A binder to this four helix bundle protein from a Gemmatimonadaceae bacterium faced a problem of mixed charge. The helices of the site displayed many arginines and lysines, with aspartates and small nonpolar patches among them, and covering a charged group costs hydration that new interactions must repay.

The target sequence was: MQDHRQLRVWKHAHDLAIRVRRATGNFPATGYGSLQSQAVRAAESIVFNIAEGCGAESPREFARYLDISIKSSFELEAECELAKDYGVLADDAWEDLDASIISTRRMLFALRKKVLLSPHARRVARREAAPS

The starting antibody Fv was: VH: DVQLQESGPSLVKPSQTLSLTCSVTGDSVTNSSWSWIRKFPGNRLEYMGYVFVSGSTYYNPSLKSRISITRDTSKNQYYLDLNSVTTEDTATYYCANWRGTYWGQGTLVTVSA VL: DIVLTQSPATLSVTPGNSVSLSCRASQSVVDLLHWYQQKSHESPRLLIKYASTLVSGIPSRFSGSGSGTDFTLSINSVETEDFGMYFCQQDINDPVTFGGGTKLEIK

The two are predicted to dock like this:
Amino acid sequence: MQDHRQLRVWKHAHDLAIRVRRATGNFPATGYGSLQSQAVRAAESIVFNIAEGCGAESPREFARYLDISIKSSFELEAECELAKDYGVLADDAWEDLDASIISTRRMLFALRKKVLLSPHARRVARREAAPS
Amino acid sequence: DVQLQESGPSLVKPSQTLSLTCSVTGDSVTNSSWSWIRKFPGNRLEYMGYVFVSGSTYYNPSLKSRISITRDTSKNQYYLDLNSVTTEDTATYYCANWRGTYWGQGTLVTVSA
Amino acid sequence: DIVLTQSPATLSVTPGNSVSLSCRASQSVVDLLHWYQQKSHESPRLLIKYASTLVSGIPSRFSGSGSGTDFTLSINSVETEDFGMYFCQQDINDPVTFGGGTKLEIK
């Protein structure tokens, strides 16, 4: 098990979630609550699934949590782009958020790859491939 | 359109605290993550640390808790404090955003008796 | 700490010729490897992010390749403005680290 606070990707995902909450908090008071809520939930999902993955018993379970974080990063990017296209997220704010989302996603892919290539992951894969 | 500018003393005595300021224009200091990087004589670069939007910090372990990075939202500035300096801390100090797309001009700080 | 080793330390080239600069990581950084240029008396400038993505506003004569531990920065038809220092940087793990640099100088 790992302490998620030691992971660079968790620190950056946590930072991203705060940025999303601040940016969507600037949306007009009515008409955008669903988009705001979906964006906030997607950003928080990235954070929570990294942390839950750190408690996983196996590398493959850890990788499954990281997959959820990766999927949430794609949803978040789509929601932020839609907010930009609706005109409720300024272009420079969208560019900064998009850069953060992309950076976080690349770190998630890199961590997932490392987790699946570890010696423990190889032992688990061999056990699962053995005849039952 | 983000601009960064370092300021502070160019000469610091050994054992003193090196204090630098980064002035940020074109963005709020609380809307992004900001870093300090230094370049030693001989062209070696060292990433010193960064401050997140939340105010949480990361510091390079090589600096052994001698480092502090803080912000002042009213002045739109962030700061470097490096305690107990030695001549080995002589370097050009840069402020930059976390992506490395905006850098200050750099300020040379010499640590000498 | 992830050590980035750049080679050669110095590269002399006649303008108009092409060059390749090497960066090798002590362990896999996947594609979280970035390239900076620093000219005399200037701040570093980001050229390439994520091993191969050209930063907006950087001339297309610059390109990057590689993944894992071995990375290359290529400059097609070097111009006089390209002389200076080139650094690679990884940010897969804290602490973020830089390579020792390659000096590109006129032959």
């Amino acid at each position: 098990m790992q302490d998620h606070r030691q992971l660079r990707v968790w620190k950056h995902a946590h930072d991203l979630a705060i940025r999303v909450r601040r940016a969507t908090g600037n949306f007009p008071a009515t008409g955008y609550g669903s988009l705001q809520s979906q964006a906030v939930r997607a950003a928080e999902s990235i954070v929570f699934n990294i942390a839950e993955g750190c408690g996983a018993e196996s590398p493959r379970e850890f990788a499954r949590y990281l997959d959820i974080s990766i999927k949430s990063s794609f949803e978040l990017e789509a929601e932020c782009e839609l907010a930009k296209d609706y005109g409720v997220l300024a272009d420079d704010a969208w560019e900064d958020l998009d850069a953060s989302i992309i950076s976080t996603r690349r770190m998630l892919f890199a961590l997932r790859k490392k987790v699946l290539l570890s010696p423990h992951a190889r032992r688990v894969a061999r056990r699962e491939a053995a005849p039952s | 359109d983000v601009q960064l500018q370092e300021s502070g003393p160019s000469l610091v005595k050994p054992s003193q605290t090196l204090s630098l300021t980064c002035s940020v224009t074109g963005d709020s200091v609380t809307n992004s993550s900001w870093s300090w990087i230094r370049k030693f004589p001989g062209n070696r670069l060292e990433y010193m640390g960064y401050v997140f939007v939340s105010g949480s910090t990361y510091y390079n372990p090589s600096l052994k808790s001698r480092i502090s990075i803080t912000r002042d939202t009213s002045k739109n500035q962030y700061y470097l404090d490096l305690n107990s300096v030695t001549t080995e801390d002589t370097a050009t100090y840069y402020c930059a955003n976390w992506r490395g797309t905006y850098w200050g001009q750099g300020t040379l700080v010499t640590v000498s008796a | 700490d992830i050590v980035l080793t750049q080679s050669p330390a110095t590269l002399s080239v006649t303008p108009g010729n092409s060059v390749s600069l090497s960066c090798r990581a002590s362990q896999s950084v996947v594609d979280l490897l970035h390239w900076y240029q620093q000219k005399s008396h200037e701040s570093p400038r980001l050229l390439i992010k994520y091993a191969s993505t050209l930063v907006s506003g950087i001339p297309s004569r610059f390109s990057g390749s590689g993944s894992g531990t071995d990375f290359t920065l290529s400059i097609n038809s070097v111009e006089t403005e390209d002389f200076g220092m080139y650094f690679c940087q990884q940010d897969i793990n804290d602490p973020v680290t830089f390579g020792g640099g390659t000096k590109l100088e006129i032959k």

Binder residues are marked HC (heavy chain) or LC (light chain) and numbered sequentially along each chain. All structures and effects on binding were computed, and none was measured.

The first design carried HC N31D, replacing an asparagine that only grazed target Arg19 and Asp96. It was predicted to attach less firmly and was set aside. The aspartate found no steady partner, and HC Trp98 lost contact with target Ser100, so the added charge apparently earned nothing.

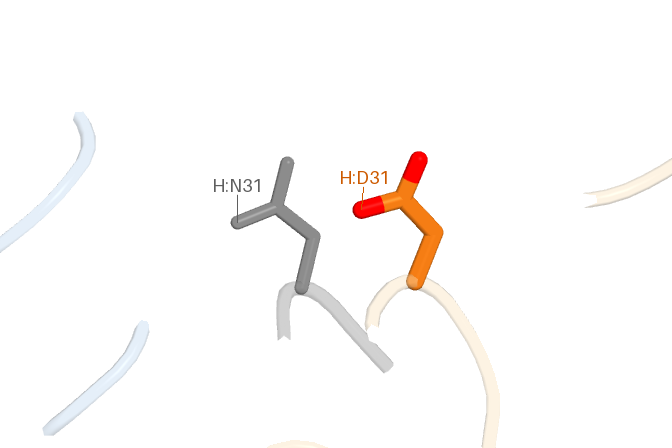
HC N31D is shown with the old side chain gray and the new one orange; target residues, blue in close-ups, are too distant to appear here. Here and below, any dashes link polar atoms that lie close in one sampled model; a bond that most other predictions lack is treated as absent in the text.

LC L32D/D91R replaced a leucine lying against target Arg106 and Met107 and an aspartate salt-bridged to target Arg8. The model suggested far lower affinity than for the starting design and gave no reliable pose. Lost nonpolar contact and repulsion between arginines could both have contributed.

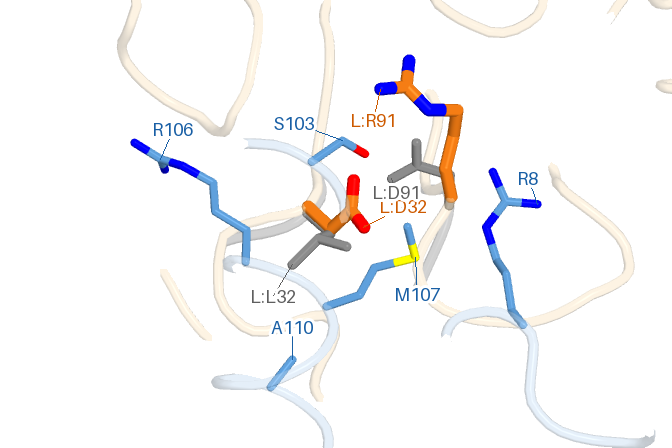
LC L32D/D91R is overlaid on the earlier pose with target Arg8, Arg106 and Met107.

LC D91Y/D94Q removed two carboxylates paired with target Arg8, the second also with target Lys11. Relative to the starting design, predicted binding deteriorated sharply. No dependable arrangement emerged, plausibly because this basic patch had lost its counter-charges.

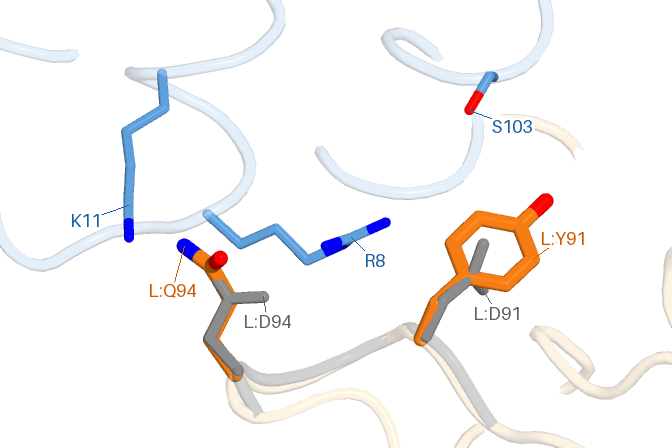
LC D91Y/D94Q is overlaid on the earlier pose with target Arg8 and Lys11.

HC R99K/LC L32A changed an arginine touching target Asp96 and Ala99 and shortened the leucine on target Arg106 and Met107. The binder was expected to attach far less firmly. Its placement was uncertain, but with charge conserved, a loss of fit seemed likely.

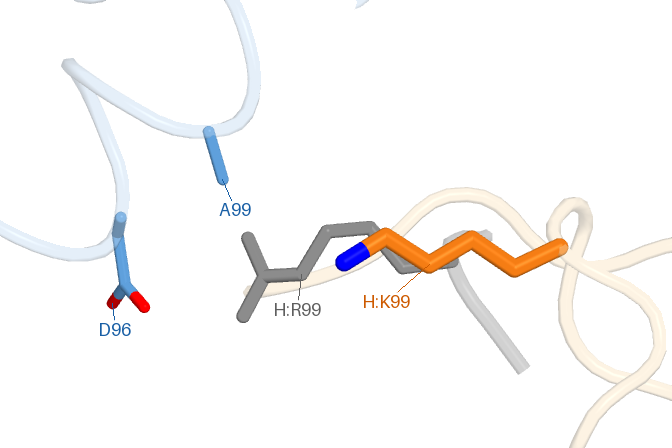
HC R99K is shown with target Asp96 and Ala99.

HC N31D/S32K came together with LC T53E. The old HC residues brushed target Arg19 and Asp96, and the threonine brushed target Arg106. Modelled affinity rose, making this the best design so far. HC Lys32 formed a salt bridge with target Asp96 and LC Glu53 another with target Arg106, while HC Asp31 stayed marginal. Turning glancing contacts into charge pairs probably helped, although neither pair was tested alone.

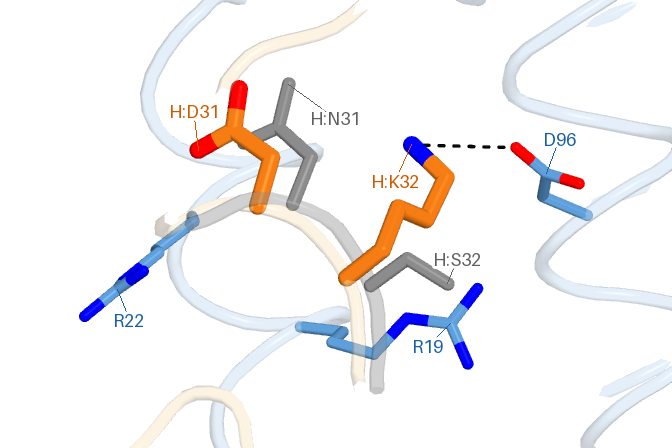
HC N31D/S32K is shown with target Arg19, Arg22 and Asp96.

On this new background, HC D31N reverted the aspartate that grazed target Arg19. Predicted binding deteriorated. The asparagine held no steady contact, and HC Lys32 packed less closely on target Asp96. Aspartate, unfavorable alone, was therefore kept, its value apparently depending on the accompanying replacements.

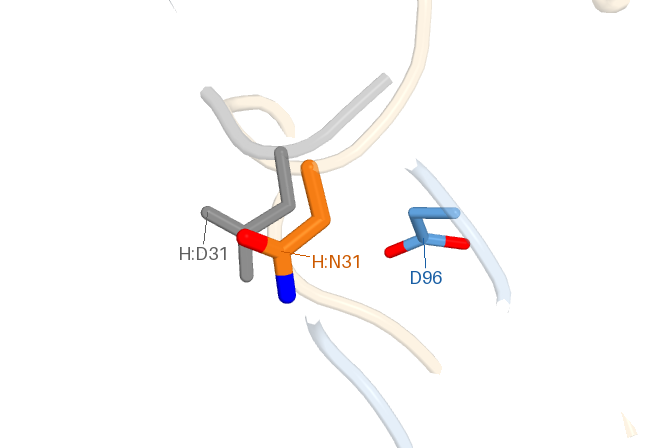
HC D31N is shown with target Asp96, the earlier binder overlaid on the new pose.

HC R99K was then made alone, where the arginine rested against target Ala99. The binder was predicted to attach less firmly. Lysine made no lasting contact, suggesting that positive charge could not substitute for the reach and flat guanidinium group of arginine.

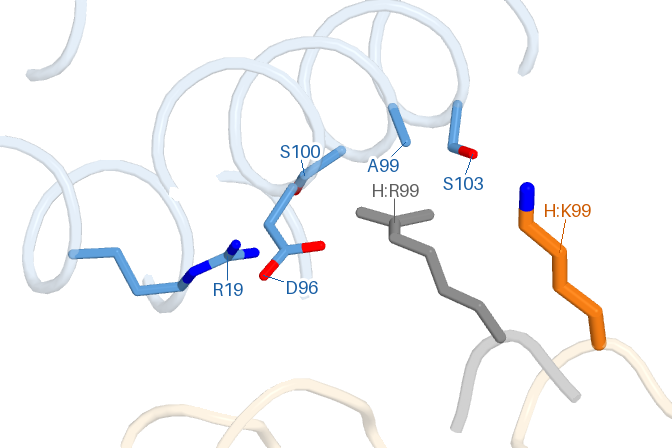
HC R99K is shown with target Arg19, Asp96, Ala99 and Ser100.

HC F52Y added a hydroxyl to a ring lying against target Lys11, His12 and Asp15. The model put affinity lower than before. Tyrosine kept the other contacts but lost His12, and LC Asp31 lost its salt bridge to target Arg106. Accommodating the hydroxyl may have shifted the binder.

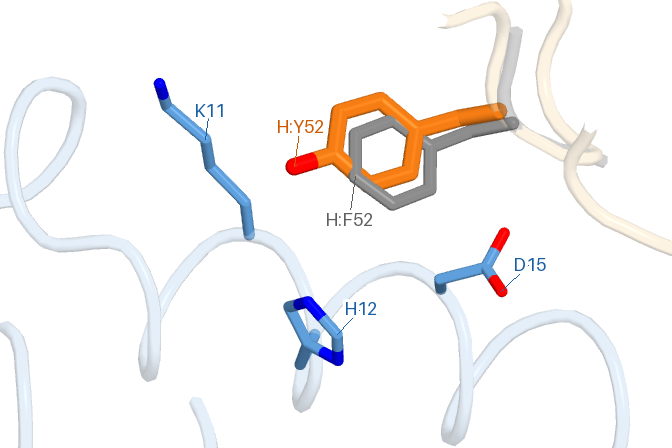
HC F52Y is shown with target Lys11, His12 and Asp15.

HC F52Q exchanged the same ring for a flexible amide. Predicted binding improved, and this became the best design so far. Glutamine hydrogen-bonded to target Asp15 and the backbone of target Lys11, and HC Asp31 gained a salt bridge to target Arg22, although LC Asp91 lost its bridge to target Arg8. An adaptable polar group perhaps suited this charged surface better than either rigid ring.

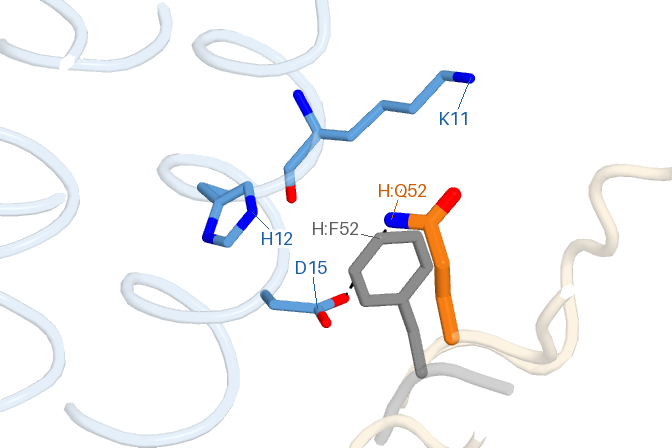
HC F52Q is shown with target Lys11, His12 and Asp15.

With glutamine retained, LC Y50K replaced a tyrosine that hydrogen-bonded to target Ser103 and leaned on target Arg106. Attachment was predicted to be far weaker, with no settled pose. Lysine presumably put a repelling charge where a ring had supported the arginine.

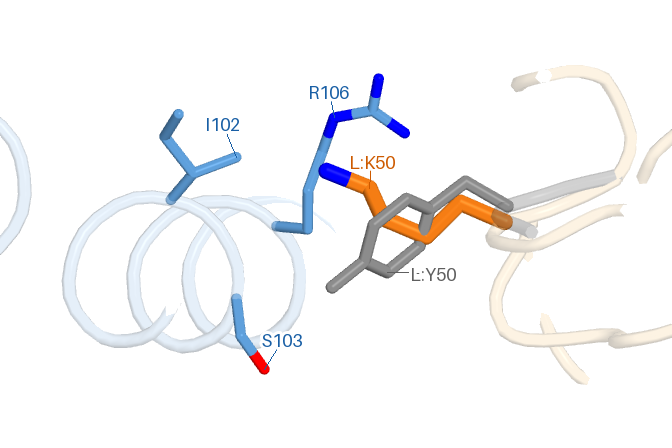
LC Y50K is overlaid on the earlier pose with target Ile102, Ser103 and Arg106.

HC V53F/LC D94N enlarged a valine nestled against target Asp15, Ile18 and Arg19 and neutralized the partner of target Arg8 and Lys11. Modelled affinity fell steeply, and the new contacts could not be assigned. Crowding, lost salt bridges or both may have been responsible.

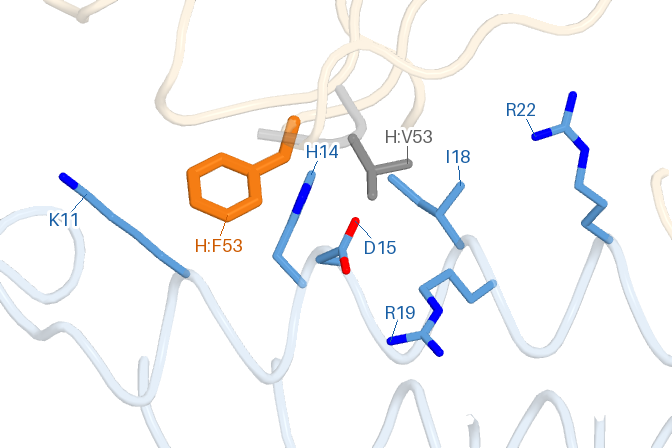
HC V53F is shown with target Asp15, Ile18 and Arg19.

HC Q52Y/LC D91T altered the glutamine bonded to target Lys11 and Asp15 and the aspartate whose backbone bonded to target Arg8. Against the best design so far, predicted binding deteriorated greatly, leaving the pose unresolved. Tyrosine had already been unfavorable here, and removing an acid near Arg8 may have added to the cost.

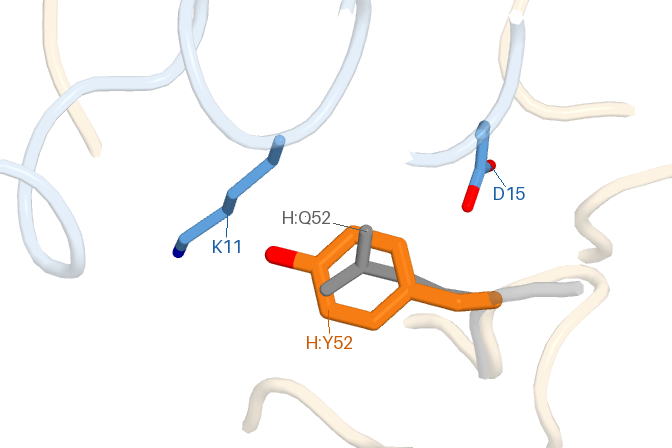
HC Q52Y is overlaid on the earlier pose with target Lys11 and Asp15.

HC D31L/S33H replaced the aspartate paired with target Arg22 and a serine hydrogen-bonded to target Asp15. The binder was expected to hold far less firmly and could not be placed reliably. Leucine cannot form a salt bridge, and histidine may have been too bulky.

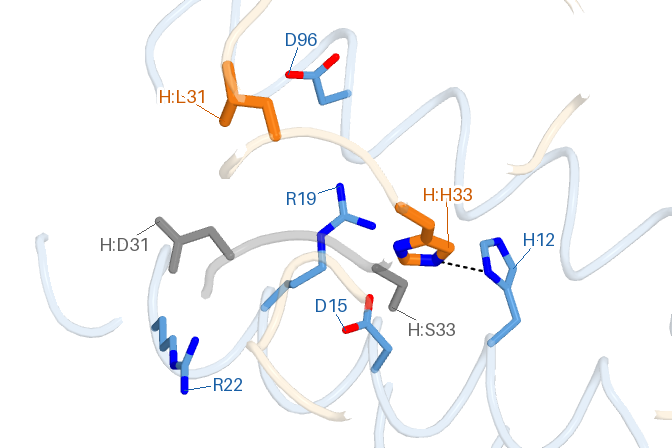
HC D31L/S33H is shown with target Asp15, Arg19 and Arg22.

HC V53L/Y58Q with LC E53D changed the valine beside target Ile18, a tyrosine skimming target Lys11 and the glutamate paired with target Arg106. The model suggested much lower affinity and no clear geometry. Leucine may have fitted poorly or aspartate fallen short, but the three effects could not be separated.

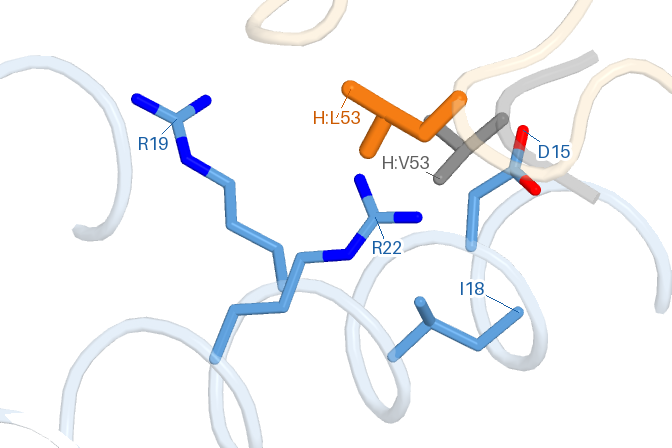
HC V53L is shown with target Asp15, Ile18 and Arg19.

HC R99K/LC V30S replaced the arginine, now bonded to target Asp96 and Ser100, and a valine resting on target Ala110 and Lys114. Predicted binding deteriorated severely, without a trustworthy pose. Loss of nonpolar contact possibly compounded the penalty already seen for lysine.

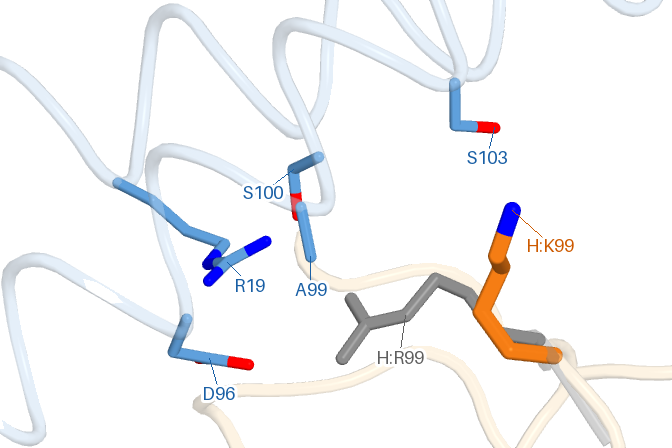
HC R99K is overlaid on the earlier pose with target Asp96 and Ser100.

HC K32P removed the lysine that paired with target Asp96 and lay along target Arg19 despite their like charges. The binder was predicted to attach far less firmly. Proline had no steady partner, and the hydrogen bonds from HC Thr30 to target Arg22 and HC Ser33 to target Asp15 disappeared. Its constrained backbone probably disturbed the loop, besides costing the salt bridge.

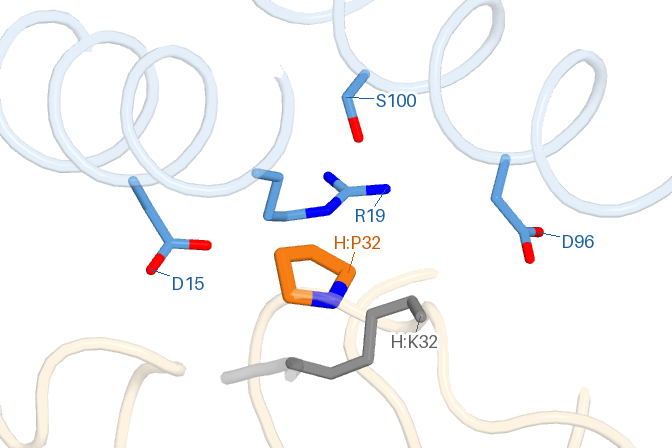
HC K32P is shown with target Asp15, Arg19 and Asp96.

HC Y50D/G100L replaced a tyrosine that touched and hydrogen-bonded to target Lys11 and a glycine with no steady target contact. The model suggested higher affinity, and both replacements were kept. Neither new residue engaged the target consistently, and HC Gln52 lost its bonds to target Lys11 and Asp15, so the contacts did not explain the gain.

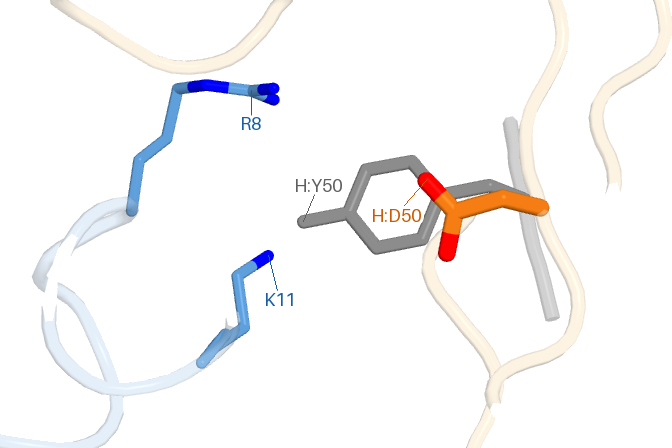
HC Y50D is shown with target Arg8 and Lys11.

This design was the best overall, with a confidently modelled interface and far better predicted binding than the start. It carried HC N31D/S32K/Y50D/F52Q/G100L and LC T53E.

Its sequence was: VH: DVQLQESGPSLVKPSQTLSLTCSVTGDSVTDKSWSWIRKFPGNRLEYMGDVQVSGSTYYNPSLKSRISITRDTSKNQYYLDLNSVTTEDTATYYCANWRLTYWGQGTLVTVSA VL: DIVLTQSPATLSVTPGNSVSLSCRASQSVVDLLHWYQQKSHESPRLLIKYASELVSGIPSRFSGSGSGTDFTLSINSVETEDFGMYFCQQDINDPVTFGGGTKLEIK

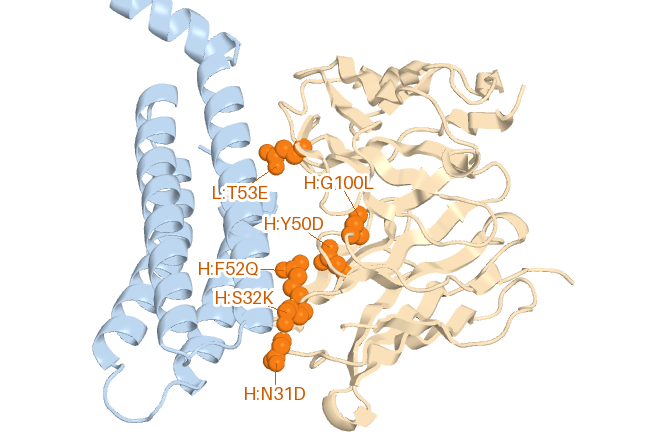
The whole final complex is shown with the target pale blue, the binder pale orange and the side chains that differ from the start as orange spheres.

The predictions favored a binder that matched the target's charges locally. Acids at LC 31 and LC 53 met target Arg106, one at LC 94 met target Arg8 and Lys11, and one at HC 31 met target Arg22, though it helped only alongside other replacements. LC Asp91 also stayed beside Arg8. Target Asp96 took lysine at HC 32 and arginine at HC 99, and target Asp15 took a hydrogen bond from the small HC Ser33. Packing came from HC Val53 and Trp98 around target Asp15, and from LC Val30, Leu32, Tyr50 and Ile92 along target Arg106 to Lys114. At HC 52, glutamine was preferred to phenylalanine or tyrosine, while HC Asp50 and Leu100 were supported only as a pair.

The predictions disfavored proline at HC 32 and lysine at HC 99 or LC 50. Less certainly, because these replacements came in combinations, they argued against removing the acids facing target Arg8, enlarging HC Ser33 or Val53, and making the nonpolar LC contacts smaller or polar.